# Mutating a minibinder against a bacterial ACT domain-containing protein

The target is a bacterial ACT domain-containing protein.

Target sequence: MIAEPAAKPRTIVVRYEHAIDALDRVASILRRQRVRAEAFTAVASHDRATVQATIMFDSTDKTAARIVALLGRQVGVLAVEDWTSQTEDEADNGDDDSRL

Starting binder: SIVQKLAIRLKGGFILIYLEEKDGKLTLTLQPFFMTKEKFEKRKKKLKKIITKMLSENKASATDEEIDSFLEETKERLKSNPNVSIVLPVKNN

Structure prediction before any mutation:
Amino acid sequence: MIAEPAAKPRTIVVRYEHAIDALDRVASILRRQRVRAEAFTAVASHDRATVQATIMFDSTDKTAARIVALLGRQVGVLAVEDWTSQTEDEADNGDDDSRL
Amino acid sequence: SIVQKLAIRLKGGFILIYLEEKDGKLTLTLQPFFMTKEKFEKRKKKLKKIITKMLSENKASATDEEIDSFLEETKERLKSNPNVSIVLPVKNN
Repeated sequence: MIAEPAAKPRTIVVRYEHAIDALDRVASILRRQRVRAEAFTAVASHDRATVQATIMFDSTDKTAARIVALLGRQVGVLAVEDWTSQTEDEADNGDDDSRL
Repeated sequence: SIVQKLAIRLKGGFILIYLEEKDGKLTLTLQPFFMTKEKFEKRKKKLKKIITKMLSENKASATDEEIDSFLEETKERLKSNPNVSIVLPVKNN
């Protein structure tokens, strides 16, 4: 038995042109793939020409690969990166500050 | 070019870490999001271990003092400029 499609933490970093509808197109891909983002940031470059979005979610390998491919085909998307992702190992730090 | 990248998900925040090679130098950048100084301080020891491992995997190293100073600078810049970097020479380890 190979691993069943267990969800793993994913981090996708997308850089795209700063167009009015660009964020909506990125978010629509997540919605259509039925992915719930655990974190989503979008920060414009200093010259405001581009935006870097960081998207964190849990998914199978297949779903993550599909999202990367779909994002890469969007007009105005300049780069899509799939980052190695992990959750914090809390063994040494304990759980004394679990809020933000 | 980016030679290694890692994202660490925390409760209520995350940290992006990446290592770039450019012009014969390695630059390590740490980009925390949604982090308080207190939360970052509690994670310094683990971040130092992670940074040491990333550098070792790329045939580089930094002194404890260099890493400690880098992490302290990152903590002090959490609210104003999340992209803090340190340039490290590539060492033949």

All structures and binding outcomes here are computed, and none has been checked by experiment.

## Phe14 to Ile

Changing binder Phe14 to Ile lowers computed binding. From the binder's second strand, Phe14 rests against target Ala39, Thr41, Thr54 and Met56. The Ile complex cannot be modelled reliably, but a smaller, branched side chain plausibly covers this patch less well.

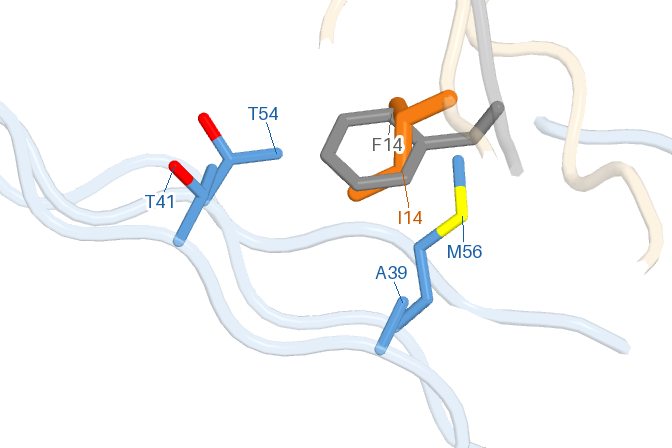
Phe14 to Ile beside target Ala39, Thr41, Thr54 and Met56, with the old side chain gray, the new one orange and target residues blue. Only one of the repeated predictions is pictured each time, with dashes for its possible hydrogen bonds; the text follows the consensus of the predictions, so the two can differ.

## Ala7 to Val

With Val replacing Ala7 in the binder's first strand, computed binding goes up. Ala touches target Thr11 and makes backbone hydrogen bonds with Thr84 and Gln86. Val instead meets Trp83 and Thr87 and pairs with Gln86 and Glu88, so the strand slides along the target. Its larger nonpolar surface probably favors this alignment. This becomes the parent sequence.

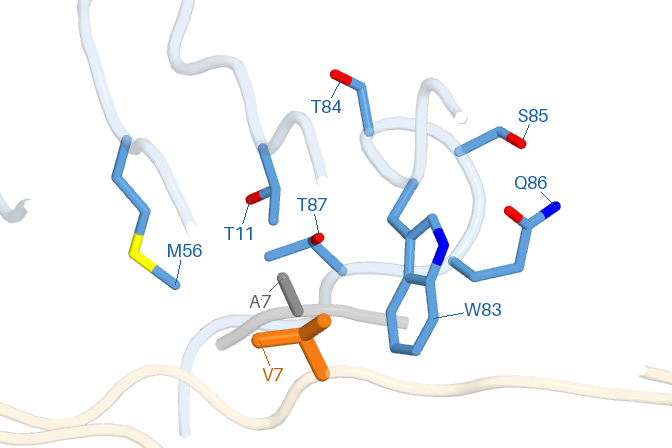
Ala7 to Val near target Thr11, Trp83, Gln86 and Thr87.

## Gln31 to Arg

Mutating binder Gln31 to Arg sends computed binding down. Gln31, in the third strand, hydrogen bonds to target Gln52, whereas Arg only grazes Gln52 and Val43. A new salt bridge between binder Arg43 and target Asp95 apparently does not compensate.

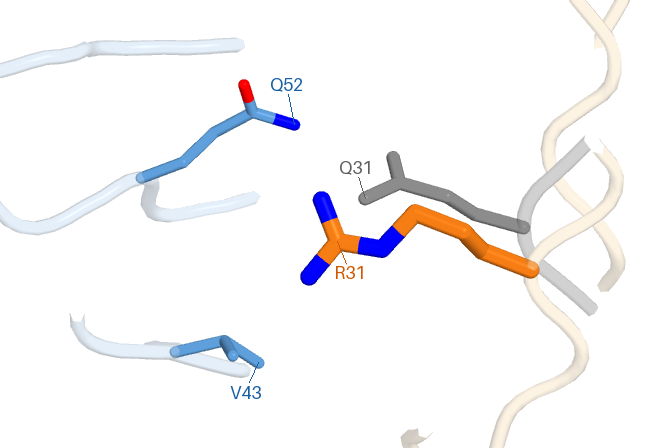
Gln31 to Arg near target Val43 and Gln52.

## Arg9 to Thr

Computed binding falls when first-strand binder Arg9 becomes Thr. Arg lies against target Met56 and Thr87 and forms a salt bridge with Asp89. Thr keeps Met56 and the backbone pairing with Glu88 and Glu90, but loses Thr87 and offers Asp89 only a hydrogen bond. Reach and charge both seem useful here.

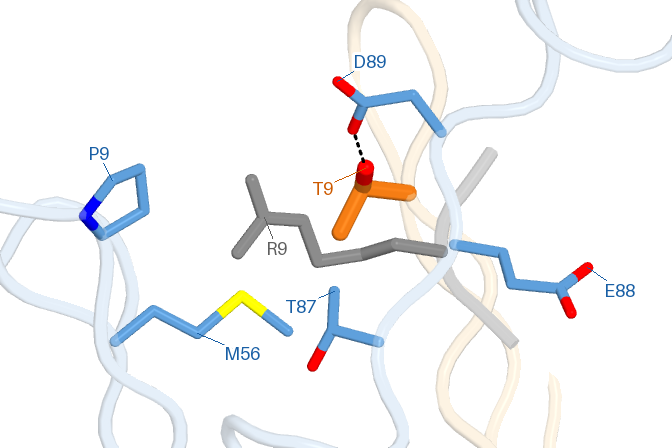
Arg9 to Thr near target Met56, Thr87 and Asp89.

## Lys46 to Glu

Swapping binder Lys46 for Glu reduces computed binding. This helix residue only brushes target Glu90 before and after, but nearby binder Arg43 loses its contact with Glu90. A negative charge is probably unwelcome beside this acidic stretch.

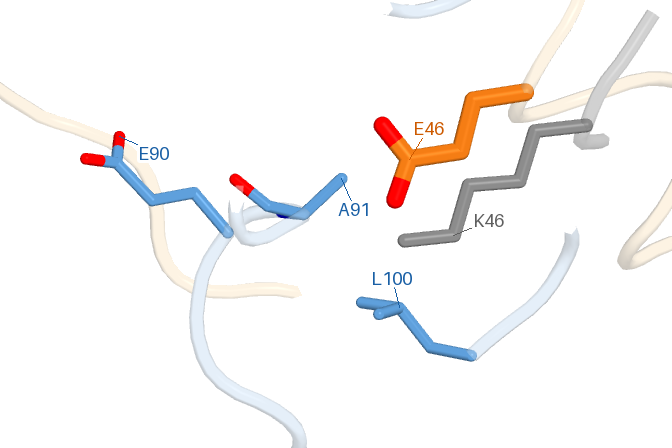
Lys46 to Glu near target Glu90 and Ala91.

## Arg9 to Phe

Phe in place of binder Arg9 brings a steep drop in computed binding. The model gives no dependable arrangement, so the new contacts are unknown. Chemically, a rigid, uncharged ring cannot replace the salt bridge to target Asp89.

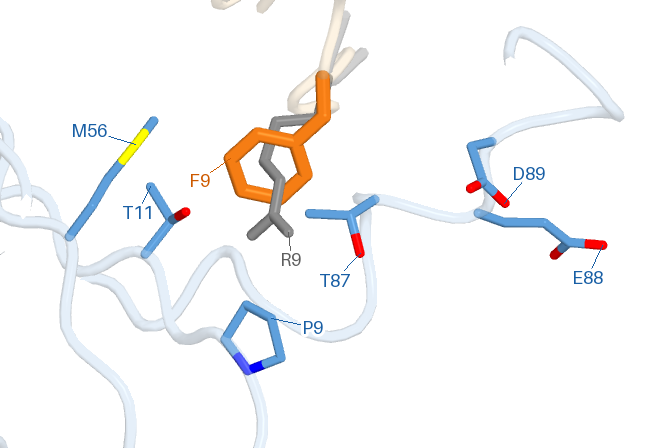
Arg9 to Phe near target Met56, Thr87 and Asp89.

## Phe34 to Val

Changing binder Phe34 to Val leaves computed binding about level. The loop's Phe leans on target Thr41, which Val scarcely reaches, suggesting that this contact contributes little. The parent sequence keeps Phe.

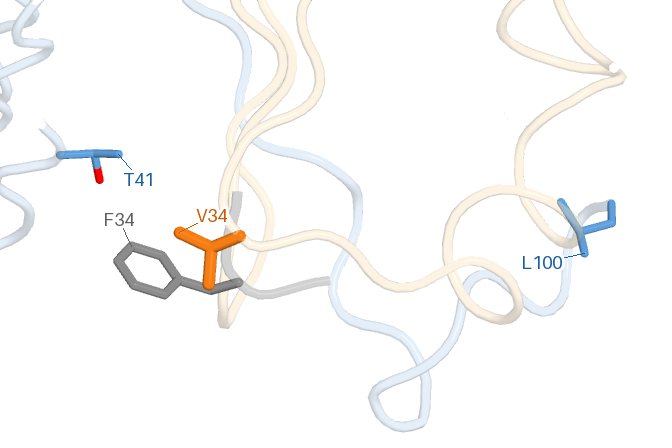
Phe34 to Val near target Thr41.

## Phe14 to Tyr

When binder Phe14 becomes Tyr, computed binding goes down. Tyr still touches target Met56 and hydrogen bonds to Thr41, but gives up the packing against Ala39 and Thr54. Accommodating the hydroxyl seems to cost the ring its fit.

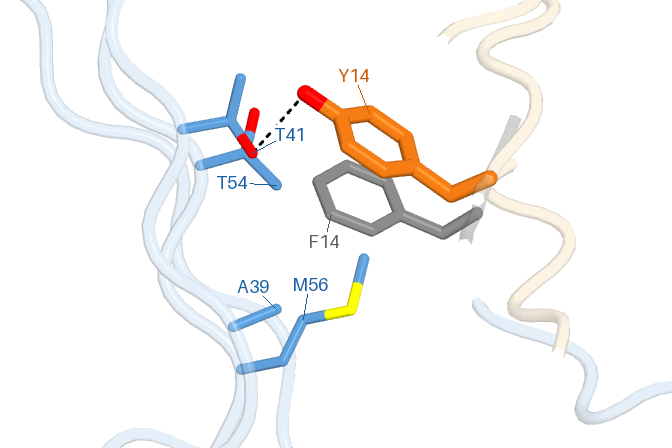
Phe14 to Tyr beside target Ala39, Thr41, Thr54 and Met56.

## Phe14 to Lys

Replacing binder Phe14 with Lys cuts computed binding sharply. The predicted complex is too uncertain to read for contacts. A flexible, charged side chain is likely a poor substitute for a ring covering target Ala39, Thr41, Thr54 and Met56.

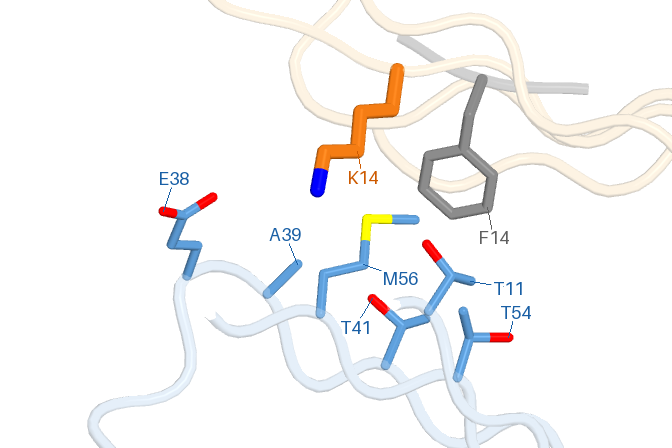
Phe14 to Lys beside target Ala39, Thr41, Thr54 and Met56.

## Leu6 to Ile

Mutating binder Leu6 to Ile makes little difference to computed binding. Both isomers sit against target Glu88 from the first strand, and binder Ile8 now also touches Glu88. Either shape appears acceptable, and Leu stays.

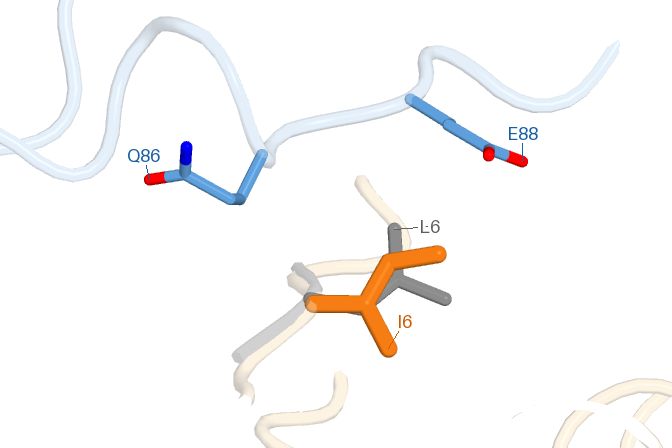
Leu6 to Ile near target Gln86 and Glu88.

## Val7 to Ser

Ser in place of binder Val7 makes computed binding plunge. The contacts with target Trp83 and Thr87 vanish, and the strand slips back to pair with Thr84 and Gln86, as it does with Ala. Ser hydrogen bonds to Thr11 and Ser85, but these bonds apparently cannot replace Val's nonpolar bulk.

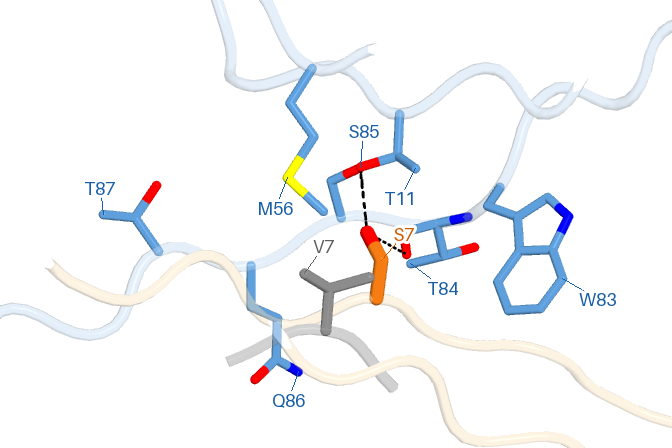
Val7 to Ser near target Thr11, Trp83, Ser85 and Thr87.

## Arg9 to Val

Computed binding drops a long way when binder Arg9 becomes Val. Target Met56 stays in contact, but the Asp89 salt bridge goes and the backbone pairing shifts to Gln86 and Glu88. Similarly sized Thr keeps both a bond to Asp89 and the alignment, so a polar link to Asp89 may help hold the strand in place.

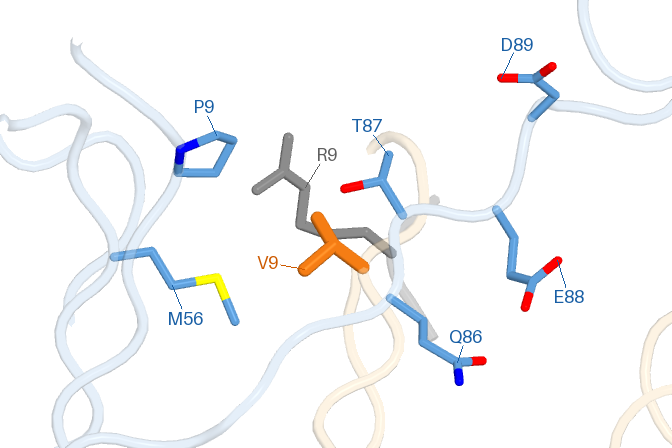
Arg9 to Val near target Met56, Glu88 and Asp89.

## Ile2 to Lys, Ile8 to Leu and Phe14 to Pro

Changing binder Ile2 to Lys, Ile8 to Leu and Phe14 to Pro together takes computed binding far down. In the first strand, Lys2 sits closer against target Trp83, while position 8 stays marginal. Pro14 retains only Met56 from the old patch, and binder Phe34 loses target Thr41. Pro is the likeliest cause, given the other results at position 14, but this candidate does not isolate it.

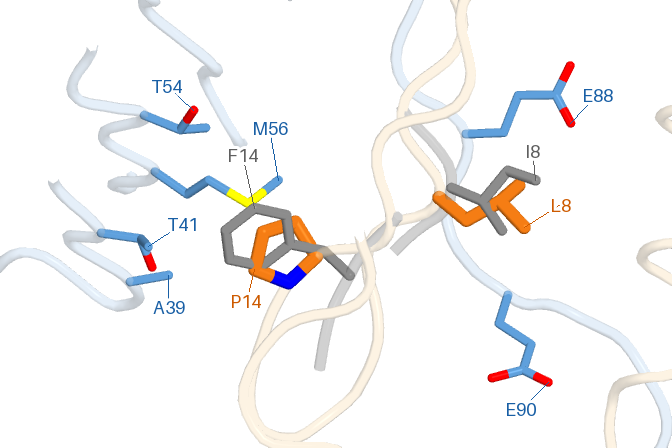
Phe14 to Pro and Ile8 to Leu near target Thr41, Met56, Glu88 and Glu90.

## Ile8 to Leu, Leu10 to Asn and Glu57 to Lys

Combining binder Ile8 to Leu, Leu10 to Asn and Glu57 to Lys raises computed binding. At position 10 in the first strand, nonpolar contact with target Glu90 gives way to a hydrogen bond, and binder Lys46 gains a salt bridge to Glu90. Position 8 remains peripheral, and helix position 57 has no lasting target contact either way. Better polar matching to Glu90 may explain the gain, though no single mutation can be credited. All three enter the parent sequence.

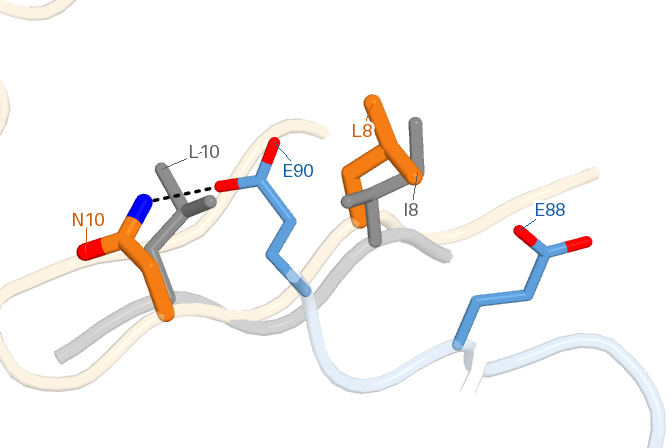
Leu10 to Asn and Ile8 to Leu near target Glu88 and Glu90.

## Asn10 to Lys

Computed binding holds roughly steady when binder Asn10 becomes Lys. The hydrogen bond to target Glu90 is exchanged for contact with Glu90 and a salt bridge to Asp92. The trade looks even, and the parent sequence keeps Asn.

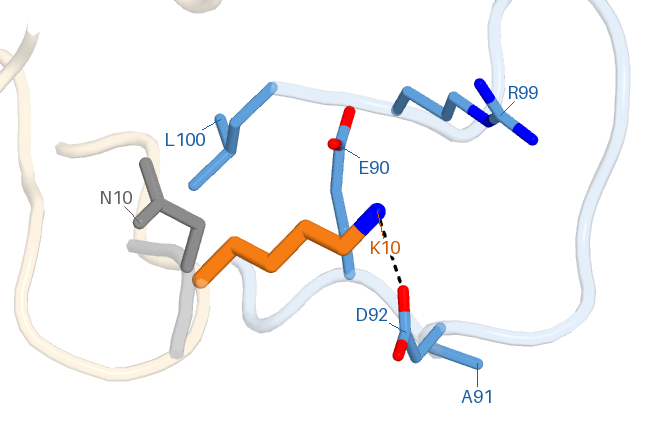
Asn10 to Lys near target Glu90 and Asp92.

## Pro32 to Ala

Changing binder Pro32 to Ala lifts computed binding substantially. Neither residue has a stable target contact. Elsewhere, binder Leu8 and Lys11 gain contacts with target Glu88 and Asp92, respectively, while binder Arg9 loses target Thr87. These changes hardly explain so large an effect. Ala restores a backbone hydrogen-bond donor, so it may steady the third strand, which carries binder Gln31 and Phe33. The mutation is kept.

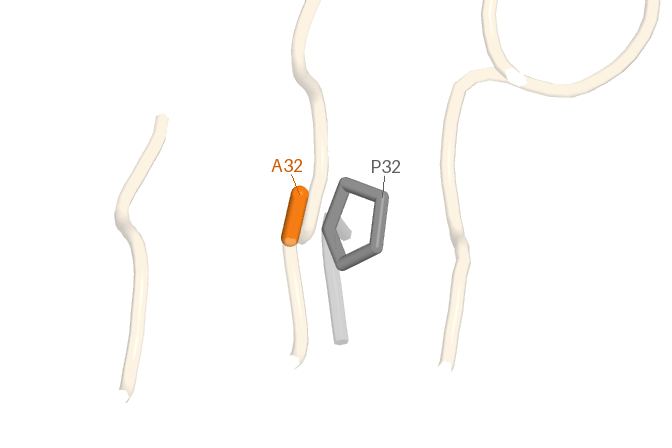
Pro32 to Ala, with no target residue close enough to be drawn.

## The resulting design

The best design carries Ala7 to Val, Ile8 to Leu, Leu10 to Asn, Pro32 to Ala and Glu57 to Lys. Its computed binding is far above that of the starting binder, and its interface is predicted with confidence.

Final binder: SIVQKLVLRNKGGFILIYLEEKDGKLTLTLQAFFMTKEKFEKRKKKLKKIITKMLSKNKASATDEEIDSFLEETKERLKSNPNVSIVLPVKNN

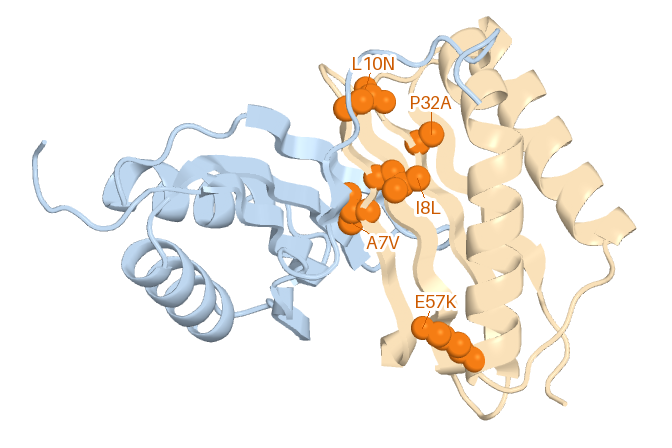
The final complex, with the target pale blue, the binder pale orange and side chains that differ from the start as orange spheres.

## What this target wants from a binder

The predictions favor a first strand paired with the backbone of target Gln86, Glu88 and Glu90. Binder position 7 does best with nonpolar Val against target Trp83 and Thr87, and position 9 with long, positive Arg reaching target Met56 and Asp89. Position 14 prefers the plain ring of Phe over target Ala39, Thr41, Thr54 and Met56. Position 31 prefers Gln, which hydrogen bonds to target Gln52.

Near acidic target Glu90 and Asp92, the models favor positive or hydrogen-bonding side chains, such as binder Lys46 and either Asn or Lys at position 10. Binder positions 6 and 34 tolerate the nonpolar swaps tried.

In the binder, the predictions argue against Ala or Ser at position 7, uncharged replacements for Arg9, any tested substitute for Phe14, Arg at 31 and Glu at 46. They also disfavor Pro at 32, even though that residue makes no steady contact with the target.